The target is a DUF3862 domain-containing protein from Lacticaseibacillus pantheris.

Target sequence: MKTDRKNDITLDAYNKITTSTSYDDVNKQLGEPNSINESVFSGTTTLIAVYMNKDMTQFATITFTNNAVSSKTETNLK

Starting nanobody (VHH), numbered sequentially rather than by an antibody scheme: EVQLQASGGGLVQAGGSLRLSCAASRSIPNPAKNGWYRQAPGKQRELVASILTENILLYPDSVKGRFAISRDNAENTVYLQMNSLKPEDTAVYYCNTLLKDSDNFWGQGTQVTVSS

A model of the two together, with the target as the first chain:
């Protein structure tokens, strides 16, 4: 897990992430994730990325199915 | 007012193991994050393990593969299993529970000392 982030993620940036956005495109908006977990089952790739702000109380969890956002949640983004 | 009690620290030789416990005074349903942090003298507090709502486990590279966080909801307790301990793991370890509404509860620290 990466522990440093140059720019904190805002709620506005999180809200602009839409379903089907690619992993690379999300990272252009939010920067690199602090953690990823990837699994492949029957040709389907699931990647879960955590984008955590410096104070570690503000973060987003974004799930990608086959390289496209399939779900997202956030905690305490501003 | 949930109180968290961290315990299980102590003195151990390098290569050894310890298991820390963080007991909550009552059940905390659906926290956003349970975490373990450590702070050595003169250093900033750092995250060493966390578990998010969907059981997503996060570890910094310095402890990945050596530390494991787990949660026992029946006992209202979060654990940190620490294996292959090194002198640089010496610190006071704190647990916390972050709620989705931003409330953040911290336990008292427990000292871990790893001798060479």
């Amino acid at each position: 897990m990466k522990t440093d982030r140059k720019n904190d993620i805002t709620l506005d940036a999180y809200n602009k992430i839409t379903t089907s956005t690619s992993y690379d495109d999300v990272n252009k908006q939010l920067g690199e994730p602090n953690s990823i977990n990837e699994s492949v089952f029957s040709g389907t790739t699931t990647l879960i990325a955590v984008y955590m702000n410096k104070d570690m109380t503000q973060f987003a969890t974004i799930t990608f199915t086959n390289n496209a956002v399939s779900s997202k949640t956030e905690t305490n983004l501003k | 007012e949930v109180q968290l009690q961290a315990s299980g620290g102590g003195l151990v030789q390098a290569g050894g193991s310890l298991r820390l416990s963080c007991a909550a005074s009552r059940s905390i349903p659906n926290p956003a994050k349970n975490g373990w942090y450590r702070q050595a003298p003169g250093k900033q507090r750092e995250l060493v393990a966390s578990i998010l709502t969907e059981n997503i486990l996060l570890y910094p590279d310095s402890v990945k593969g050596r530390f494991a966080i787990s949660r026992d909801n029946a006992e209202n307790t979060v654990y940190l299993q620490m294996n292959s301990l090194k002198p640089e793991d010496t610190a006071v370890y704190y647990c916390n529970t972050l709620l989705k509404d931003s409330d953040n509860f911290w336990g008292q620290g427990t000292q871990v000392t790893v001798s060479s």

All structures and outcomes here are computed predictions, not assay measurements.

In which direction does A to V at position 32, in the binder's CDR1, shift predicted affinity for the target?

Result: Downward; affinity likely drops. Valine adds bulk and branching close to the backbone. Neither the starting design nor this variant has a reliably modelled position on the target, so no contact explains the drop. A32 stays.

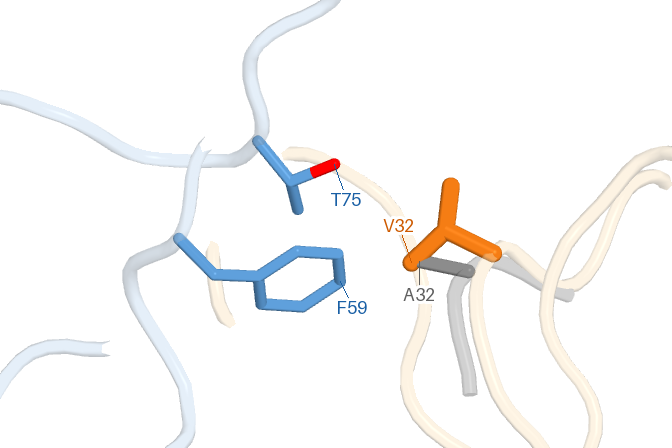
A to V at binder position 32 near target F59 and T75, with the old side chain in gray, the new one in orange and target residues in blue. The close-ups each come from a single predicted structure, whose polar contacts are dashed; the discussion ignores those that don't recur across predictions.

After I to V at position 56 in CDR2 and S to L at position 102 in CDR3, how well is the binder expected to bind?

Result: Probably less well than the starting design. One mutation trims a hydrophobic side chain, and the other replaces a small polar one with a larger, oily one. The binder's placement remains uncertain, and the effects of the two cannot be separated. Neither is kept.

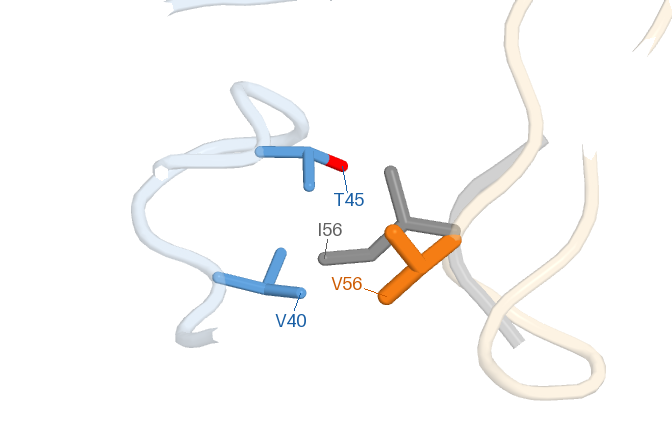
I to V at position 56 near target V40 and T45, with the old binder laid onto the new pose.

Is the variant with L to Y at position 98 and N to Q at position 104, both in CDR3, predicted to be a stronger binder than the best design so far?

Result: No, weaker. Tyrosine introduces an aromatic ring with a hydroxyl, and glutamine lengthens an amide side chain. There is still no dependable binding geometry from which to read a cause, and both are dropped.

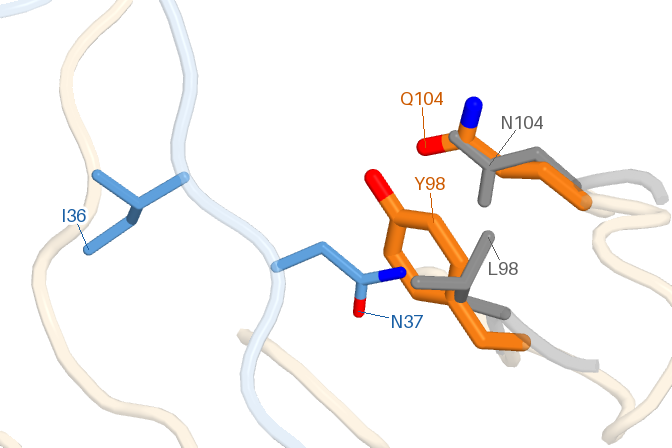
L to Y at position 98 and N to Q at position 104, with target I36 and N37 and the old binder laid onto the new pose.

What does L to Y at position 98, on its own, do to predicted affinity?

Result: Reduces it. Tyrosine is therefore unfavorable here even without the mutation at position 104, though the uncertain placement leaves the reason open. The binder keeps L98.

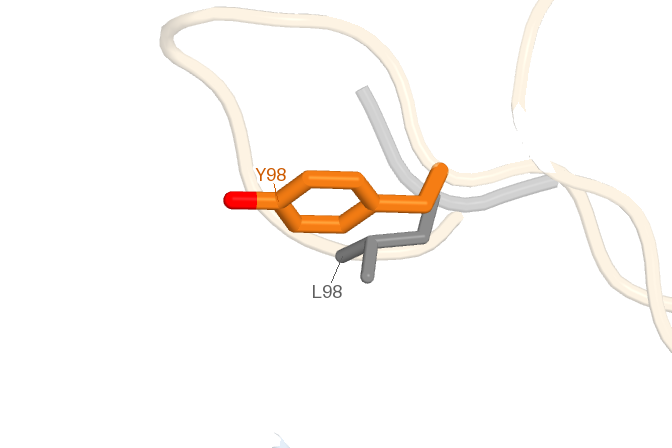
L to Y at position 98, with the old binder laid onto the new pose and no target residue close enough to draw.

True or false: compared with the best design so far, L to I at position 58 in CDR2 changes predicted binding very little.

Result: False; predicted binding deteriorates. Isoleucine is the same size as leucine but branches nearer the backbone. Shape may matter here, but there are no trustworthy contacts to confirm it. The starting design remains the best so far.

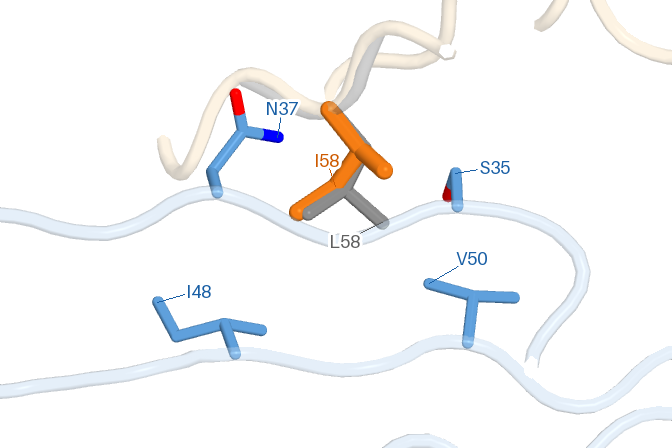
L to I at position 58 near target S35, N37, I48 and V50, with the old binder laid onto the new pose.

How should the variant with T to P at position 53 and I to V at position 56, both in CDR2, be ranked against the best design so far?

Result: Above it in predicted binding. The binder now takes up a credible position, with its P53 resting against target F59 and its V56 just grazing target V50. Proline restricts the backbone and offers a nonpolar ring that suits an aromatic neighbor, so it may help organize the loop. Neither mutation is tested alone on the starting design, so the credit belongs to the pair. Both carry forward.

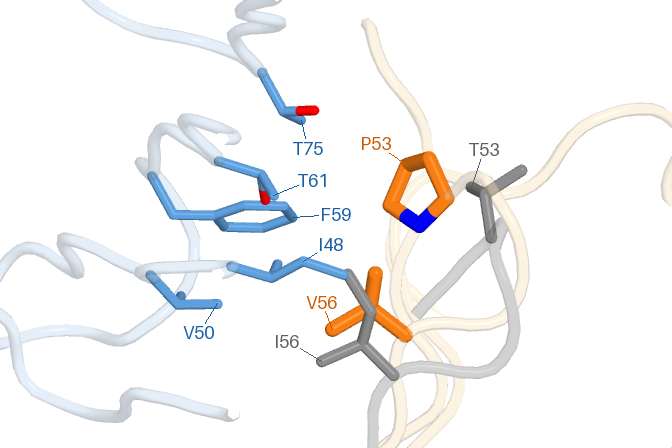
T to P at position 53 and I to V at position 56, with target I48, V50, F59, T61 and T75.

In which direction does P to I at position 53 shift predicted affinity?

Result: Downward; affinity likely drops. Binder P53 lies against target F59, whereas with I53 the whole placement becomes uncertain. Isoleucine is also nonpolar, so hydrophobicity alone seems insufficient. Proline's compact shape or its constraint on the backbone may be what counts, and P53 stays.

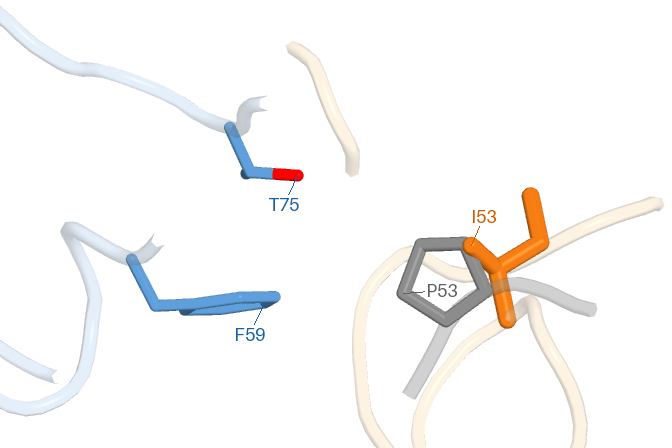
P to I at position 53, beside target F59 and T75.

After S to A at position 102, how well is the binder expected to bind?

Result: Probably about as well as before. Both serine and alanine at this CDR3 position make only glancing contact with target N76, which suggests that the hydroxyl contributes little in this design. With no clear gain, S102 is retained.

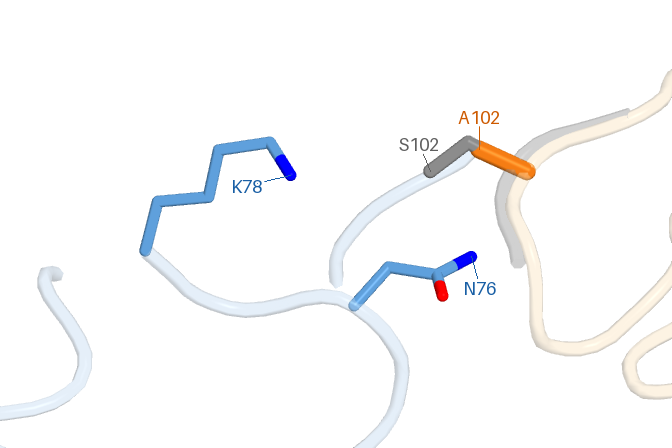
S to A at position 102, beside target N76 and K78.

Is the variant with L to F at position 52, in CDR2, predicted to be a stronger binder than the best design so far?

Result: Yes, stronger. Binder L52 lies against target V50, M52 and F59, while F52 keeps V50 and F59 but gives up M52. Its flat ring plausibly fits this hydrophobic strand surface better.

Other contacts rearrange too. Binder K33 gains a hydrogen bond to the backbone of target M56, binder E54 settles against target I48, and the backbone of binder N55 hydrogen-bonds to target N37. Binder P53 leaves target F59, and binder L58 leaves target V50. The gain may thus come from reseating the loops as much as from the ring itself. F52 carries forward.

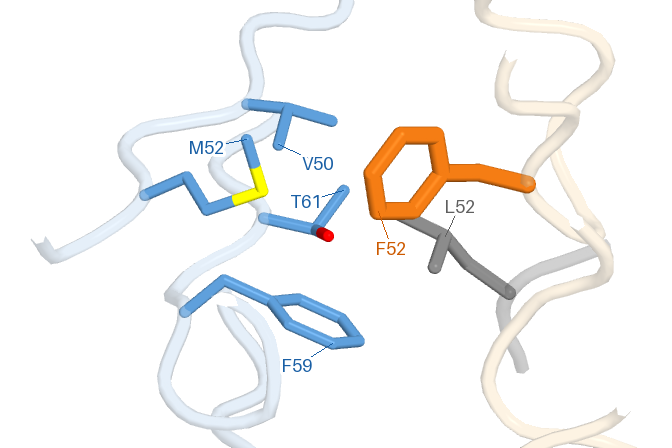
L to F at position 52, with target V50, M52, F59 and T61.

What do K to Q at position 33, in CDR1, and V to I at position 56 together do to predicted affinity?

Result: Reduce it sharply. In the best design so far, binder K33 hydrogen-bonds to the backbone of target M56 and lies along target F59, while binder V56 nestles among target S35, I36, I48 and V50. The variant has no reliable placement. Glutamine lacks lysine's reach and charge, and isoleucine may crowd the space that valine fills. Either or both could be responsible, and neither is kept.

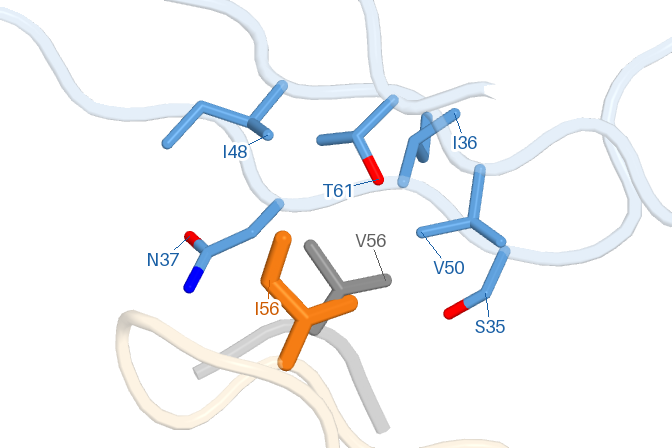
V to I at position 56, with target S35, I36, N37, I48, V50 and T61.

True or false: compared with the best design so far, N to D at position 34, at the end of the binder's CDR1, changes predicted binding very little.

Result: True. Neither asparagine nor aspartate here makes lasting contact with the target, which probably explains why a negative charge of similar shape is tolerated. The binder keeps N34.

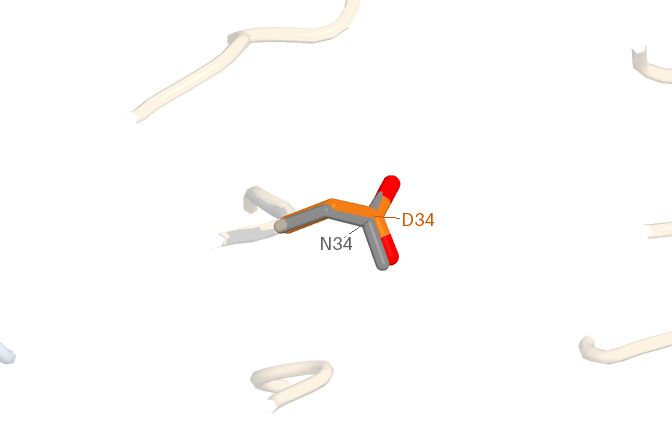
N to D at binder position 34, with no target residue close enough to draw.

How should the variant with V to F at position 56 and L to N at position 98 be ranked against the best design so far?

Result: Far below it in predicted binding. Binder V56 sits among target S35, I36, I48 and V50, and binder L98 covers target T57 and F59. After the mutations, the complex can no longer be modelled with confidence. Phenylalanine may be too large for the first site, and polar asparagine is a poor substitute for leucine against an aromatic ring. Their shares of the loss are unknown, and both are discarded.

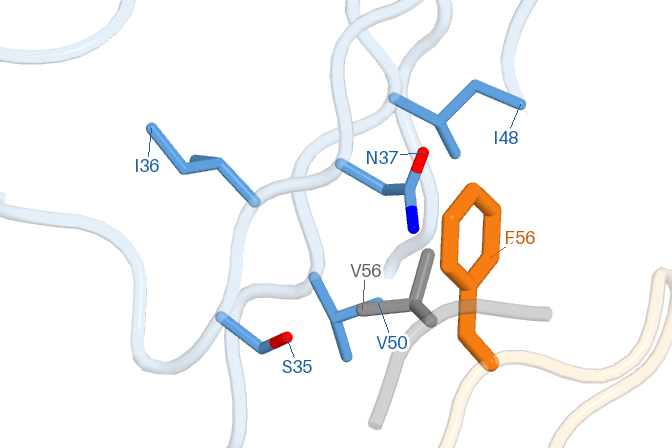
V to F at position 56, with target S35, I36, N37, I48 and V50.

In which direction do V to A at position 56 and L to Y at position 58 shift predicted affinity?

Result: Downward; affinity likely drops. Binder A56 reaches only target I48, losing valine's contacts with S35, I36 and V50. Binder Y58 keeps leucine's contacts with target N34 and S35 and adds M52. Binder E54 gains a hydrogen bond to target T73, and the backbone of binder L57 bonds to target N37, while that of binder N55 ceases to.

The new contacts do not yield a net gain. Alanine may leave its site underfilled, but tyrosine could also contribute to the drop. V56 and L58 stay.

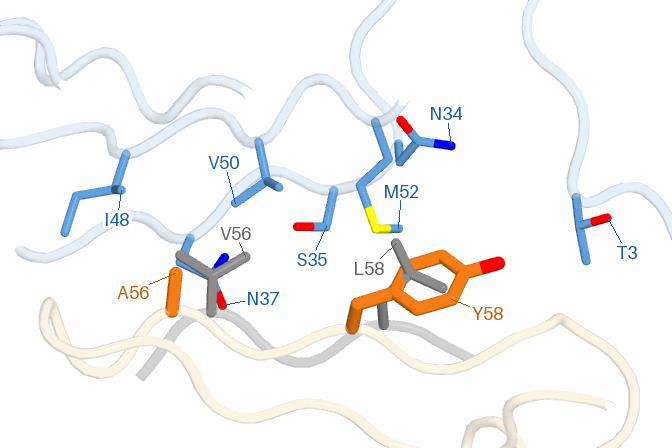
V to A at position 56 and L to Y at position 58, with target residues including N34, S35, I48, V50 and M52.

After F to L at position 52 and L to Y at position 58, how well is the binder expected to bind?

Result: Probably less well than before. Binder L52 still meets target V50 and F59, and binder Y58 adds target V50 and M52 to the contacts with N34 and S35, but the binder shifts on the target. Its framework residue L47 now meets target M52, its P53 meets F59, and its V56 trades S35 for T61. Binder E54 leaves target I48, and the backbone hydrogen bond from binder N55 to target N37 disappears.

Leucine at position 52 has already ranked below phenylalanine, so the reversal may explain the drop. Both Y58 variants lose the N55 bond, but tyrosine is never tested alone. Neither mutation is kept.

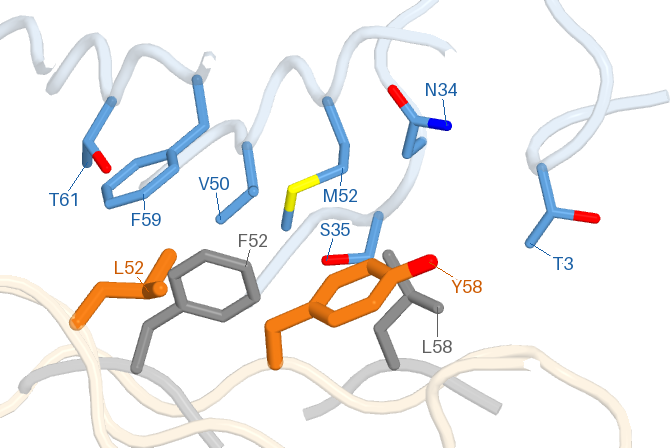
F to L at position 52 and L to Y at position 58, with target residues including N34, S35, V50, M52 and F59.

Is the variant with F to W at position 52 predicted to be a stronger binder than the best design so far?

Result: No, much weaker. Binder F52 fits against target V50 and F59, but W52 leaves the binder without a convincing placement. With both smaller leucine and larger tryptophan faring worse, the site appears to suit phenylalanine's size and shape. F52 stays.

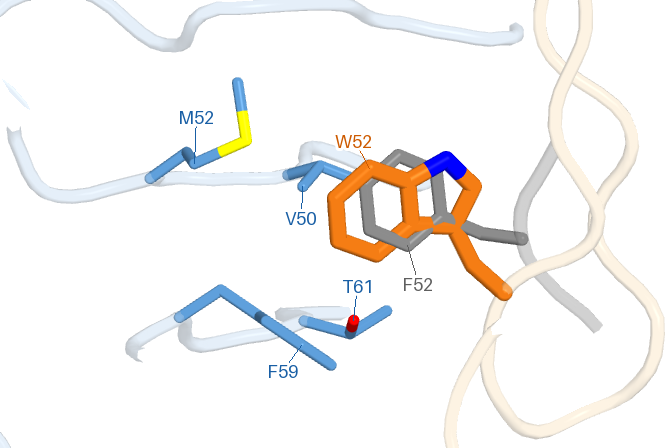
F to W at position 52, with target V50, M52, F59 and T61.

What does E to G at position 54, in CDR2, do to predicted affinity?

Result: Raises it. Binder E54 lies against target I48 and T61 and hydrogen-bonds through its backbone to target N37. G54 loses the side-chain contacts but keeps that bond, and binder L58 gains contact with target M52. Removing a charge from beside hydrophobic I48 may help, as may glycine's freedom to adopt backbone angles that other residues resist. G54 carries forward.

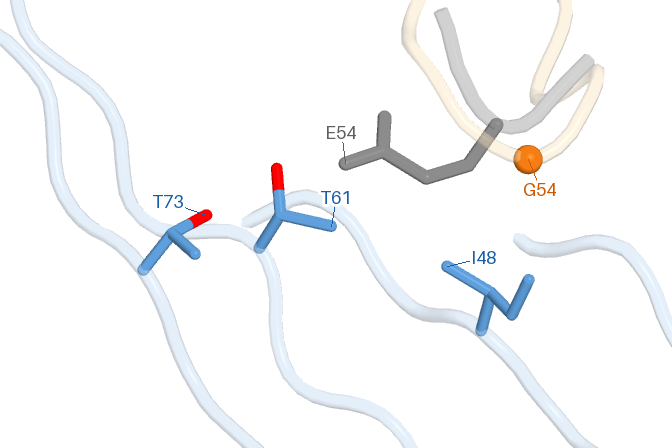
E to G at position 54, with target I48, T61 and T73.

This variant is the best design overall, with a confidently modelled interface and far better predicted binding than the start. Its mutations all lie in CDR2: L to F at position 52, T to P at position 53, E to G at position 54 and I to V at position 56.

Final sequence: EVQLQASGGGLVQAGGSLRLSCAASRSIPNPAKNGWYRQAPGKQRELVASIFPGNVLLYPDSVKGRFAISRDNAENTVYLQMNSLKPEDTAVYYCNTLLKDSDNFWGQGTQVTVSS

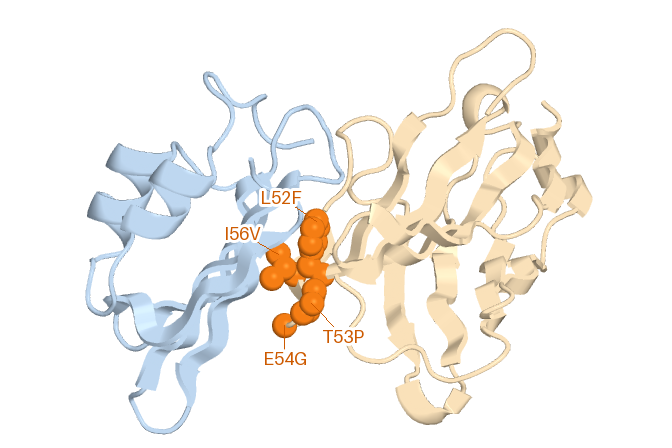
The whole final complex, with the target in pale blue, the binder in pale orange and the side chains that differ from the start as orange spheres.

The predictions favor a binder whose CDR2 combines closely fitted hydrophobic side chains with backbone hydrogen bonds to a target strand. They favor phenylalanine at binder position 52, against target V50 and F59, and valine at 56, among target S35, I36, I48 and V50. Between them, proline at 53 and glycine at 54 probably shape the loop. The backbones of binder G54 and N55 bond to target N37, and that of binder L57 to target S35, while binder L58 covers target N34, S35 and M52.

Beyond CDR2, the favored design surrounds target F59 with binder A32, the long side chain of K33 and hydrophobic L98, which also meets target T57. Binder K33 bonds to the backbone of target M56, and binder L47 rests against that methionine. Binder S102 bonds to target N76 in the final model, although alanine does about as well in an earlier design. Binder position 34 tolerates asparagine or aspartate.

The predictions argue against tryptophan or leucine at binder position 52, isoleucine at 53 and glutamate at 54. Valine at 32, isoleucine at 58 and tyrosine at 98 also fare worse, though only designs of uncertain placement test them. Replacing V56 with a smaller or larger residue, or introducing Q33, Y58 or N98, calls for caution on evidence from paired mutations alone. Throughout, side-chain fit appears to matter more than added bulk or extra contacts.